The target is phosphoribosylglycinamide formyltransferase, an enzyme of purine synthesis, from a bacterium of the FCB group. The site is a strand flanked by loops and a helix, and a 90-residue minibinder pairs its own third strand with it.

Target sequence: MRVAVFASGRGSDFLSLVEASEKEDLGWKVVLLLTNNPEAGAIEKAIAHNISYKYLNRRDFEERGDFLRALFSALEEHRIDFIALAGYLRKMPPEVVERFKGRIVNIHPALLPDFGGKGMYGLRVHQAVLDAGSEFSGITVHLVDEEYDRGSIVAQRTVPVLEDDDAETLAKRVLEVEHSLYPEVITQFAKRI

Starting binder: MSEEERELAERALRFELRRAKRMGLDDLYELLKRIEDEDKLDEVSERTRRGDGEFESPGGTPFRILLSSGSFDGKPSIFFTIFFPSFFFR

A model of the two together, with the target as the first chain:
Amino acid sequence: MRVAVFASGRGSDFLSLVEASEKEDLGWKVVLLLTNNPEAGAIEKAIAHNISYKYLNRRDFEERGDFLRALFSALEEHRIDFIALAGYLRKMPPEVVERFKGRIVNIHPALLPDFGGKGMYGLRVHQAVLDAGSEFSGITVHLVDEEYDRGSIVAQRTVPVLEDDDAETLAKRVLEVEHSLYPEVITQFAKRI
Amino acid sequence: MSEEERELAERALRFELRRAKRMGLDDLYELLKRIEDEDKLDEVSERTRRGDGEFESPGGTPFRILLSSGSFDGKPSIFFTIFFPSFFFR
């Protein structure tokens, strides 16, 4: 199963997926990084691991149709079977969602539907968990439909909140578990092909 | 499991029971309640290690439930993982 990872930032989840697929034959490989940010730290990681990358941003195209053609061309050139979103800050085009129906997932660093929605990203999520006094945080992997964090939940994993946690220590613990859960979920999709 | 790991797993199970009830996920709630009532956490942990975490709710709804261990800064940790029915449908 040939996987494209979409990322806008540092690419720690991207790197964890690349490393997981390199260490073990899981039935899938990351073959493309797609990013809307020409300065994304994920690009360095793609280069270091000999993973093809493509920069595409809607703002660089006068016509939406030309953007979509470039996006589909990249996905077809690399024969992409599956899309994993990993800190991708743009909405997936409905045309891509339809073409890849049931084959696009996103990862969110909370137990959805709690601590989700607009503006809930980065340290804000973890601070909100702490402010609520929750005993547990966690990770959600969900399907992507036209409403990007509204798709069906595929998997959730709990992460304990520790007595002395701040937003940064909780974020680090959650991120470590993201790196283990995301490859496991993608492996389960590969087994269904 | 160690005694500490078991205590963490019991707390996580109670947390998931409260979530399932609050969210109105009746089939998940009934499955987790049976795991609690029949003291099945050791069985869930053992099945996770064998790669066999598939459970069926009393209503026939499939879930995959994993109970895995790890550590953070040398302290044991327990991860309660649920794969939802949407994973089994296309």
């Amino acid at each position: 199963m040939r996987v494209a990872v979409f990322a806008s930032g540092r690419g720690s989840d991207f790197l964890s997926l690349v490393e997981a697929s390199e260490k073990e034959d899981l039935g899938w490989k990351v073959v493309l990084l797609l990013t809307n940010n020409p300065e994304a730290g994920a690009i360095e990681k793609a280069i270091a691991h000999n993973i093809s990358y493509k920069y595409l941003n809607r703002r660089d195209f006068e016509e939406r149709g030309d953007f979509l053609r470039a996006l589909f061309s990249a996905l077809e050139e690399h024969r992409i079977d599956f899309i994993a979103l990993a800190g991708y800050l743009r909405k997936m085009p409905p045309e891509v969602v339809e073409r890849f129906k049931g084959r696009i997932v996103n990862i969110h660093p909370a137990l959805l539907p709690d601590f989700g929605g607009k503006g809930m990203y980065g340290l804000r999520v973890h601070q909100a968990v702490l402010d609520a006094g929750s005993e547990f945080s966690g990770i959600t992997v969900h399907l992507v439909d036209e409403e990007y964090d509204r798709g069906s939940i595929v998997a959730q994993r709990t992460v304990p909140v520790l007595e002395d946690d701040d937003a940064e220590t909780l974020a680090k613990r959650v991120l470590e578990v993201e790196h283990s859960l995301y490859p496991e979920v993608i492996t389960q999709f590969a087994k269904r092909i | 499991m160690s005694e500490e790991e078991r205590e963490l797993a019991e707390r996580a199970l109670r947390f998931e029971l409260r979530r399932a009830k609050r969210m109105g996920l009746d089939d998940l709630y009934e499955l987790l309640k049976r795991i609690e009532d029949e003291d099945k956490l050791d069985e869930v942990s053992e099945r996770t290690r064998r790669g066999d975490g598939e459970f069926e709710s009393p209503g026939g709804t499939p879930f995959r439930i994993l109970l895995s261990s790890g550590s953070f800064d040398g302290k044991p940790s327990i991860f309660f993982t649920i794969f939802f029915p949407s994973f089994f449908f296309r």

Every structure here is modelled, and every verdict on binding is a prediction drawn from those models, not a measurement. Each step alters the template, the best design so far. Residues numbered above 100 are the target's; all others named are the binder's.

## Position 85

Pro85, in the binder's fourth helix, has no steady contact with the target. Is leucine in place of Pro85 an upgrade?

Yes, a large predicted upgrade, and it becomes the template. Leu85 rests against Gln188, while Phe88 now reaches Val185 and Phe189. Removing proline's backbone constraint may let this helix settle closer.

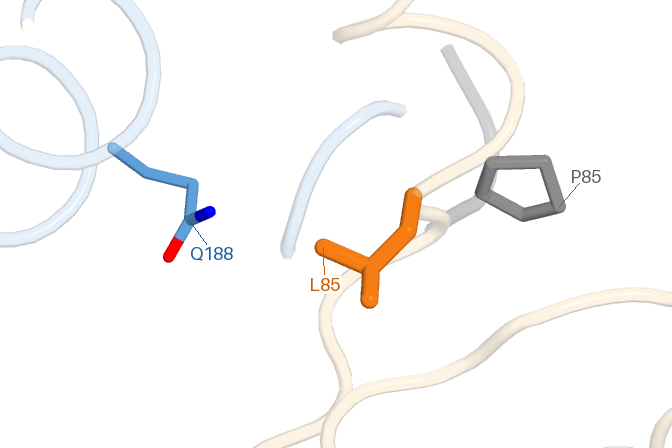
Leucine in place of Pro85 beside Gln188, with the old side chain gray, the new orange and the target blue. Dashes in these pictures mark polar contacts in a single prediction; some don't hold up in repeat predictions, and the text doesn't count them.

## Positions 37, 81 and 87

Asp37 has no target partner, Thr81 hydrogen-bonds to Arg157, and Phe87 touches Ser152. Could glutamate, serine and proline in their respective places tighten the hold?

No, the modelled hold is looser. Ser81 keeps the hydrogen bond, but Pro87 loses Ser152, and Phe88 leaves Val185 and Gln188. Proline plausibly disturbs the fourth helix.

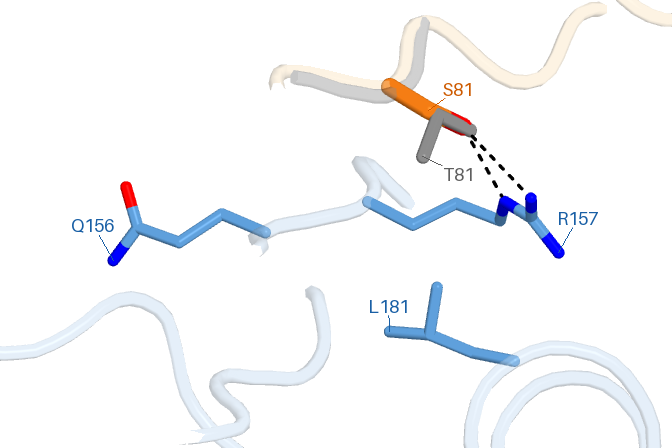
Serine in place of Thr81, with Gln156, Arg157 and Leu181.

## Positions 11, 81 and 83

Arg11 grazes Glu135 and Phe136, Thr81 meets Arg157, and Phe83 nestles among Ala155, Glu184, Val185 and Gln188. Does leucine in place of Arg11, with tyrosines at 81 and 83, improve affinity?

No, predicted affinity is far poorer. Tyr81 gains Ser180 and Leu181, but Leu11 disengages and Tyr83 loses Val185 and Gln188. The added hydroxyl at 83 may suit that partly nonpolar patch badly.

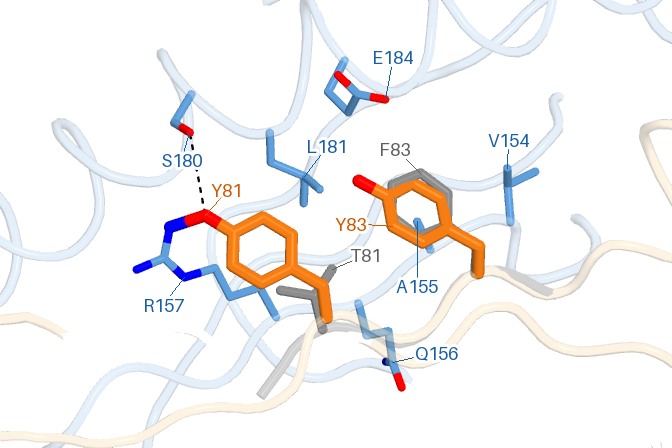
Tyrosines in place of Thr81 and Phe83, with Ala155, Arg157, Ser180 and Glu184.

## Position 80

Phe80 hydrogen-bonds to Thr158 through its backbone. Would leucine in its place help or hurt?

Neither, really, in the prediction, so the template stays. Leu80 makes the same bonds, which presumably need no aromatic ring.

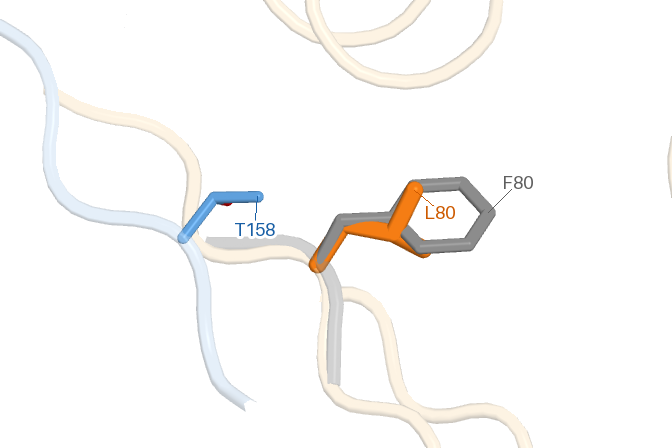
Leucine in place of Phe80, beside Thr158.

## Positions 52, 66 and 82

Asp52 lacks steady contact, Leu66 brushes Arg157 and Glu184, and Ile82 pairs backbones with Gln156. Is threonine in place of Asp52, with phenylalanines at 66 and 82, an upgrade?

No, a large computed downgrade. The pairing survives, but Phe66 finds no partner, Glu16 leaves Thr158 and Phe79 leaves Val177. Two new rings may crowd the binder's own sheet.

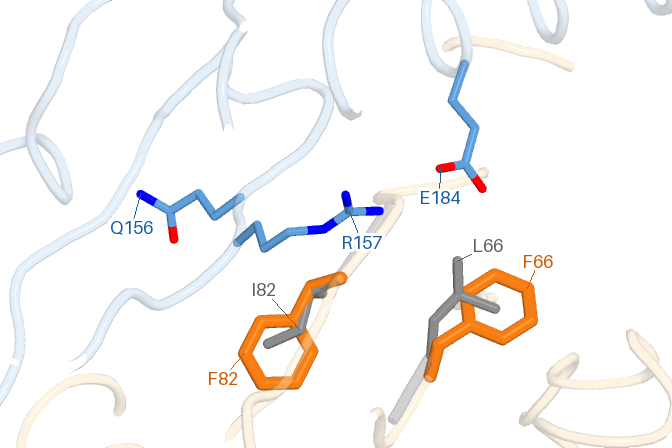
Phenylalanines in place of Leu66 and Ile82, with Gln156, Arg157 and Glu184.

## Positions 66, 79 and 88

Leu66 skims Arg157 and Glu184; Phe79 covers Arg157, Pro160 and Val177; Phe88 contacts Val154, Val185, Gln188, Phe189 and Arg192. Could glutamine, histidine and isoleucine, respectively, give a tighter hold?

Yes, a tighter hold is predicted, and all three enter the template. Gln66 hydrogen-bonds to Arg157 and His79 to the backbone of Thr158, while Ile88 retains Val154, Gln188 and Phe189. The new polar bonds probably outweigh the lost packing, though no substitution can take sole credit.

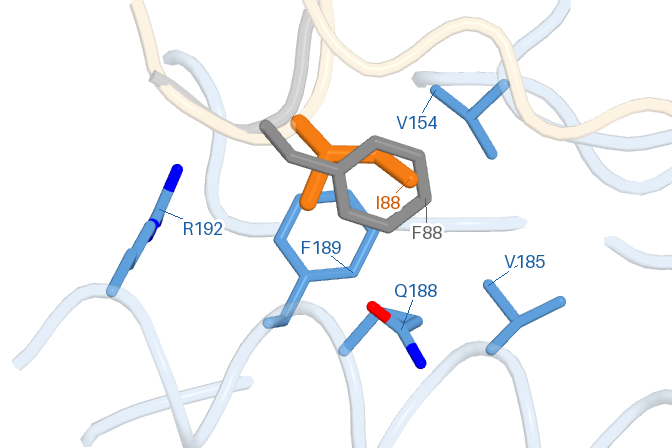
Isoleucine in place of Phe88, with Val154, Val185, Gln188 and Phe189.

## Positions 72, 88 and 89

Phe72 lies against Arg173, Ile88 against Val154, Gln188 and Phe189, and Phe89 against Arg192. Do aspartate, valine and tyrosine in their places give better affinity?

No, poorer affinity is expected. Asp72 forms a salt bridge with Arg173, but Val88 falls short of Val154 and Tyr89 only grazes Arg192. The charge pair apparently cannot repay the lost packing.

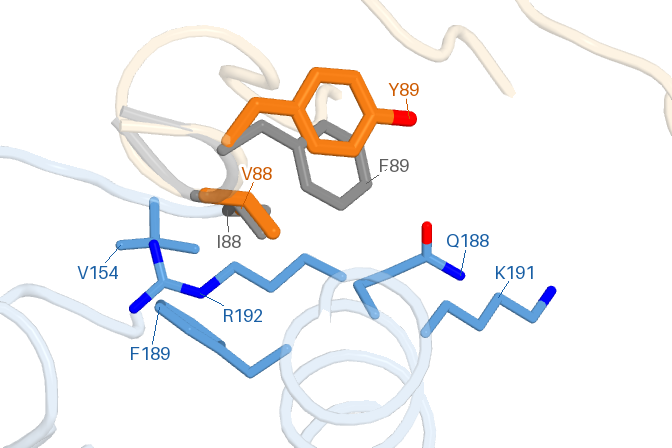
Valine in place of Ile88 and tyrosine in place of Phe89, with Val154, Phe189 and Arg192.

## Positions 81, 88 and 89

Thr81 bonds to Arg157, Ile88 spans Val154 and Phe189, and Phe89 leans on Arg192. Would aspartate, threonine and glutamine, in that order, help or hurt?

Hurt, the model says. Asp81 pairs with Arg157 but sits near the negative Glu184, and Gln66 loses its bond. Thr88 gives up Val154 and Phe189, suggesting that this patch prefers a nonpolar partner.

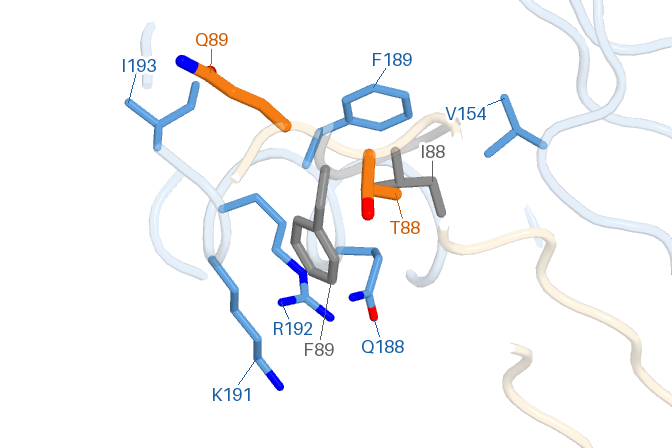
Threonine in place of Ile88 and glutamine in place of Phe89, with Val154, Phe189 and Arg192.

## Positions 20, 64 and 81

Ala20 has no steady contact, Arg64 lies near the similarly charged Lys191, and Thr81 holds Arg157. Are leucine, phenylalanine and aspartate in their places an upgrade?

No, a predicted downgrade. Neither Leu20 nor Phe64 engages the target. Asp81 again bridges to Arg157 near Glu184, and Gln66 again loses its bond, hinting that this salt bridge costs more than it returns.

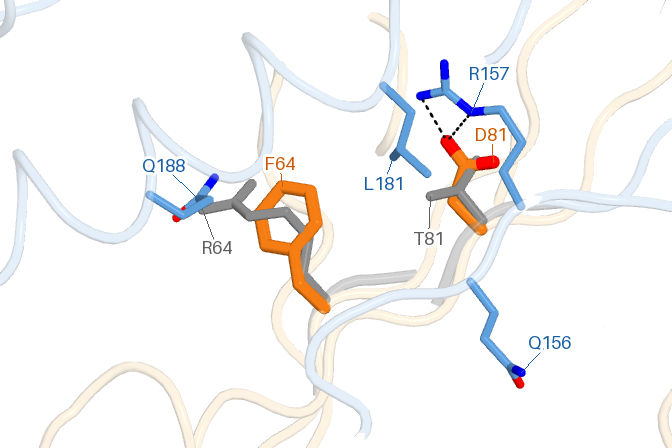
Aspartate in place of Thr81 and phenylalanine in place of Arg64, with Arg157 and Gln188.

## Positions 15, 23 and 88

Phe15 touches Leu111, Phe136 and Thr158, Met23 meets Pro113, and Ile88 sits by Val154 and Phe189. Could valine in place of Phe15, with leucines at 23 and 88, tighten the hold?

No, the computed hold is much looser. Both leucines preserve their contacts, whereas Val15 reaches only Phe136. Losing the large ring is the likeliest cause.

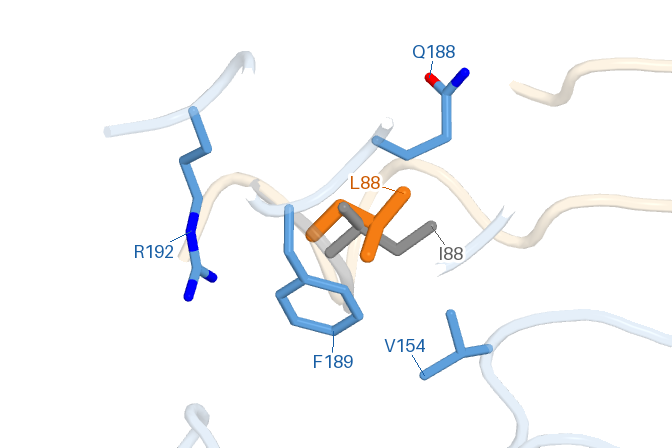
Leucine in place of Ile88, with Val154, Gln188, Phe189 and Arg192.

## Positions 45, 87 and 89

Ser45 has no target partner, Phe87 touches Ser152, and Phe89 touches Arg192. Does valine in place of Phe87, with tyrosines at 45 and 89, improve affinity?

Yes, predicted affinity is better, and this becomes the template. Val87 adds Leu143, while Tyr89 keeps Arg192 and hydrogen-bonds to Gln188. Tyr45 makes no contact, so the gain probably comes from the fourth helix. Tyr89 lacks that bond in the earlier variant with Val88, so its neighbours may matter.

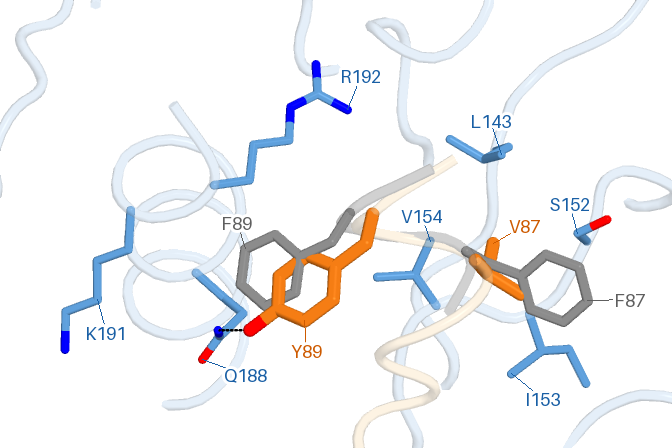
Valine in place of Phe87 and tyrosine in place of Phe89, with Leu143, Ser152, Gln188 and Arg192.

## Positions 15, 88 and 90

Phe15 spans Leu111 and Phe136, Ile88 lies against Val154 and Phe189, and Arg90 hydrogen-bonds to Ser152. Would isoleucine, leucine and proline, respectively, help or hurt?

They are predicted to hurt. Leu88 keeps its partners, but Ile15 misses Leu111 and Pro90 drops the bond to Ser152. Once more, a smaller residue at 15 seems to lack reach.

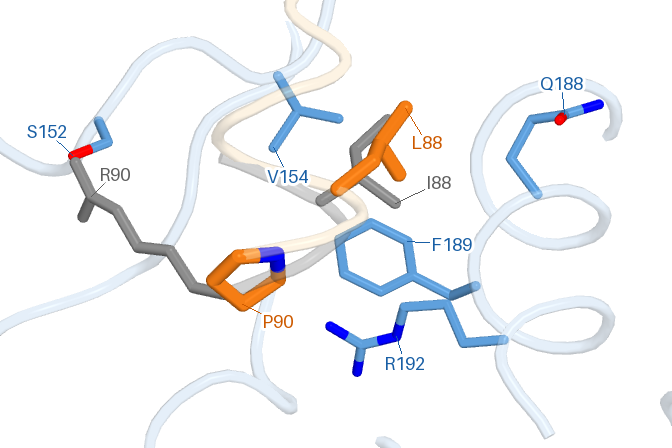
Leucine in place of Ile88 and proline in place of Arg90, with Ser152, Val154 and Arg192.

## Position 80 again

Phe80 now rests against Thr158 as well as bonding to it. Is leucine in its place an upgrade here?

No, more of a sidegrade in the model, and Phe80 stays. The packing goes but the backbone bonds remain, suggesting that they matter more.

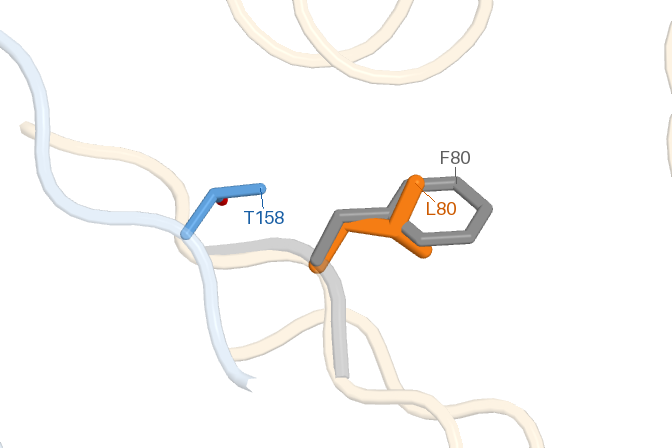
Leucine in place of Phe80, with Thr158.

## Positions 79, 81 and 88

His79 bonds to Thr158, Thr81 bonds to Arg157, and Ile88 contacts Val154, Gln188, Phe189 and Arg192. Could lysine, glutamine and tryptophan in their places tighten the hold?

No, the predicted hold is far looser. Lys79 brings positive charge near Arg157, Gln81 bonds to Glu184 instead, and Gln66 loses Arg157. Trp88 forfeits a backbone bond to Arg192. Repulsion and a broken polar network probably both contribute.

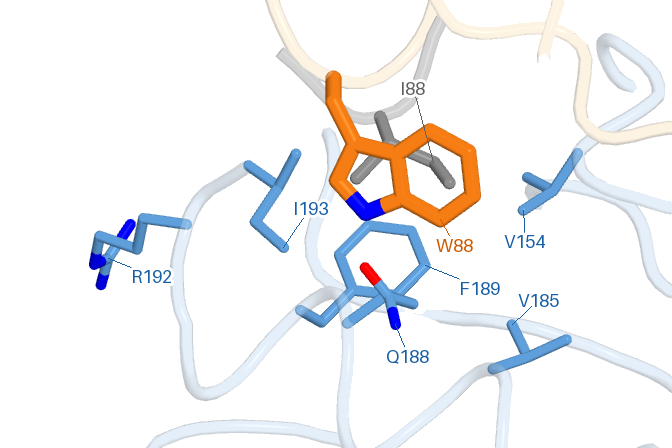
Tryptophan in place of Ile88, with Val154, Gln188, Phe189 and Arg192.

## Positions 11, 80 and 84

Arg11 forms a salt bridge with Glu135, Phe80 pairs with Thr158, and Phe84 lies along Ile153 and Val154. Do valine, isoleucine and tyrosine, respectively, give better affinity?

No, computed affinity is about equal, and the template stands. Val11 trades the salt bridge for contact with Phe136, while Ile80 and Tyr84 preserve the strand pairing, which may explain the tolerance.

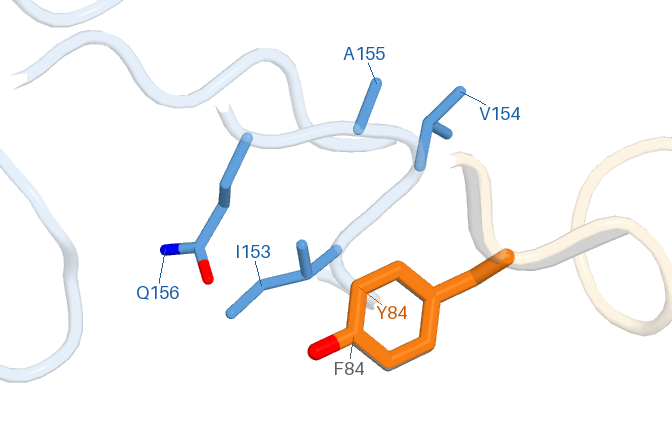
Tyrosine in place of Phe84, with Ile153 and Val154.

## What the target wants

The best design, predicted to bind far better than the start, carries Tyr45, Gln66, His79, Leu85, Val87, Ile88 and Tyr89.

Its sequence: MSEEERELAERALRFELRRAKRMGLDDLYELLKRIEDEDKLDEVYERTRRGDGEFESPGGTPFRIQLSSGSFDGKPSIHFTIFFLSVIYR

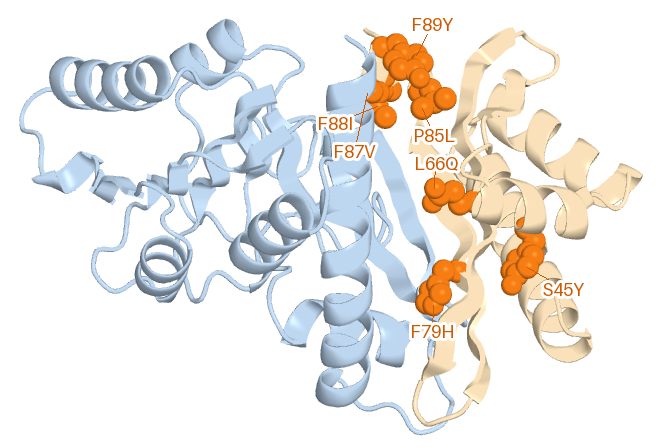
The final complex, with the target pale blue, the binder pale orange and the changed side chains as orange spheres.

The predictions favor a binder strand whose backbone at 80, 82 and 84 pairs with Thr158, Gln156 and Val154. Around Arg157 they favor uncharged hydrogen-bonding side chains at 66, 79 and 81, with phenylalanines at 15 and 83 covering the nonpolar patches. In the fourth helix they favor leucine at 85, the only gain tested alone, compact nonpolar residues at 87 and 88, and tyrosine at 89.

The cautions come from grouped substitutions and are less certain. The predictions disfavor proline in the fourth helix, smaller residues at 15, positive charge at 79, negative charge at 81, paired rings at 66 and 82, and a side chain at 88 too short to reach Val154.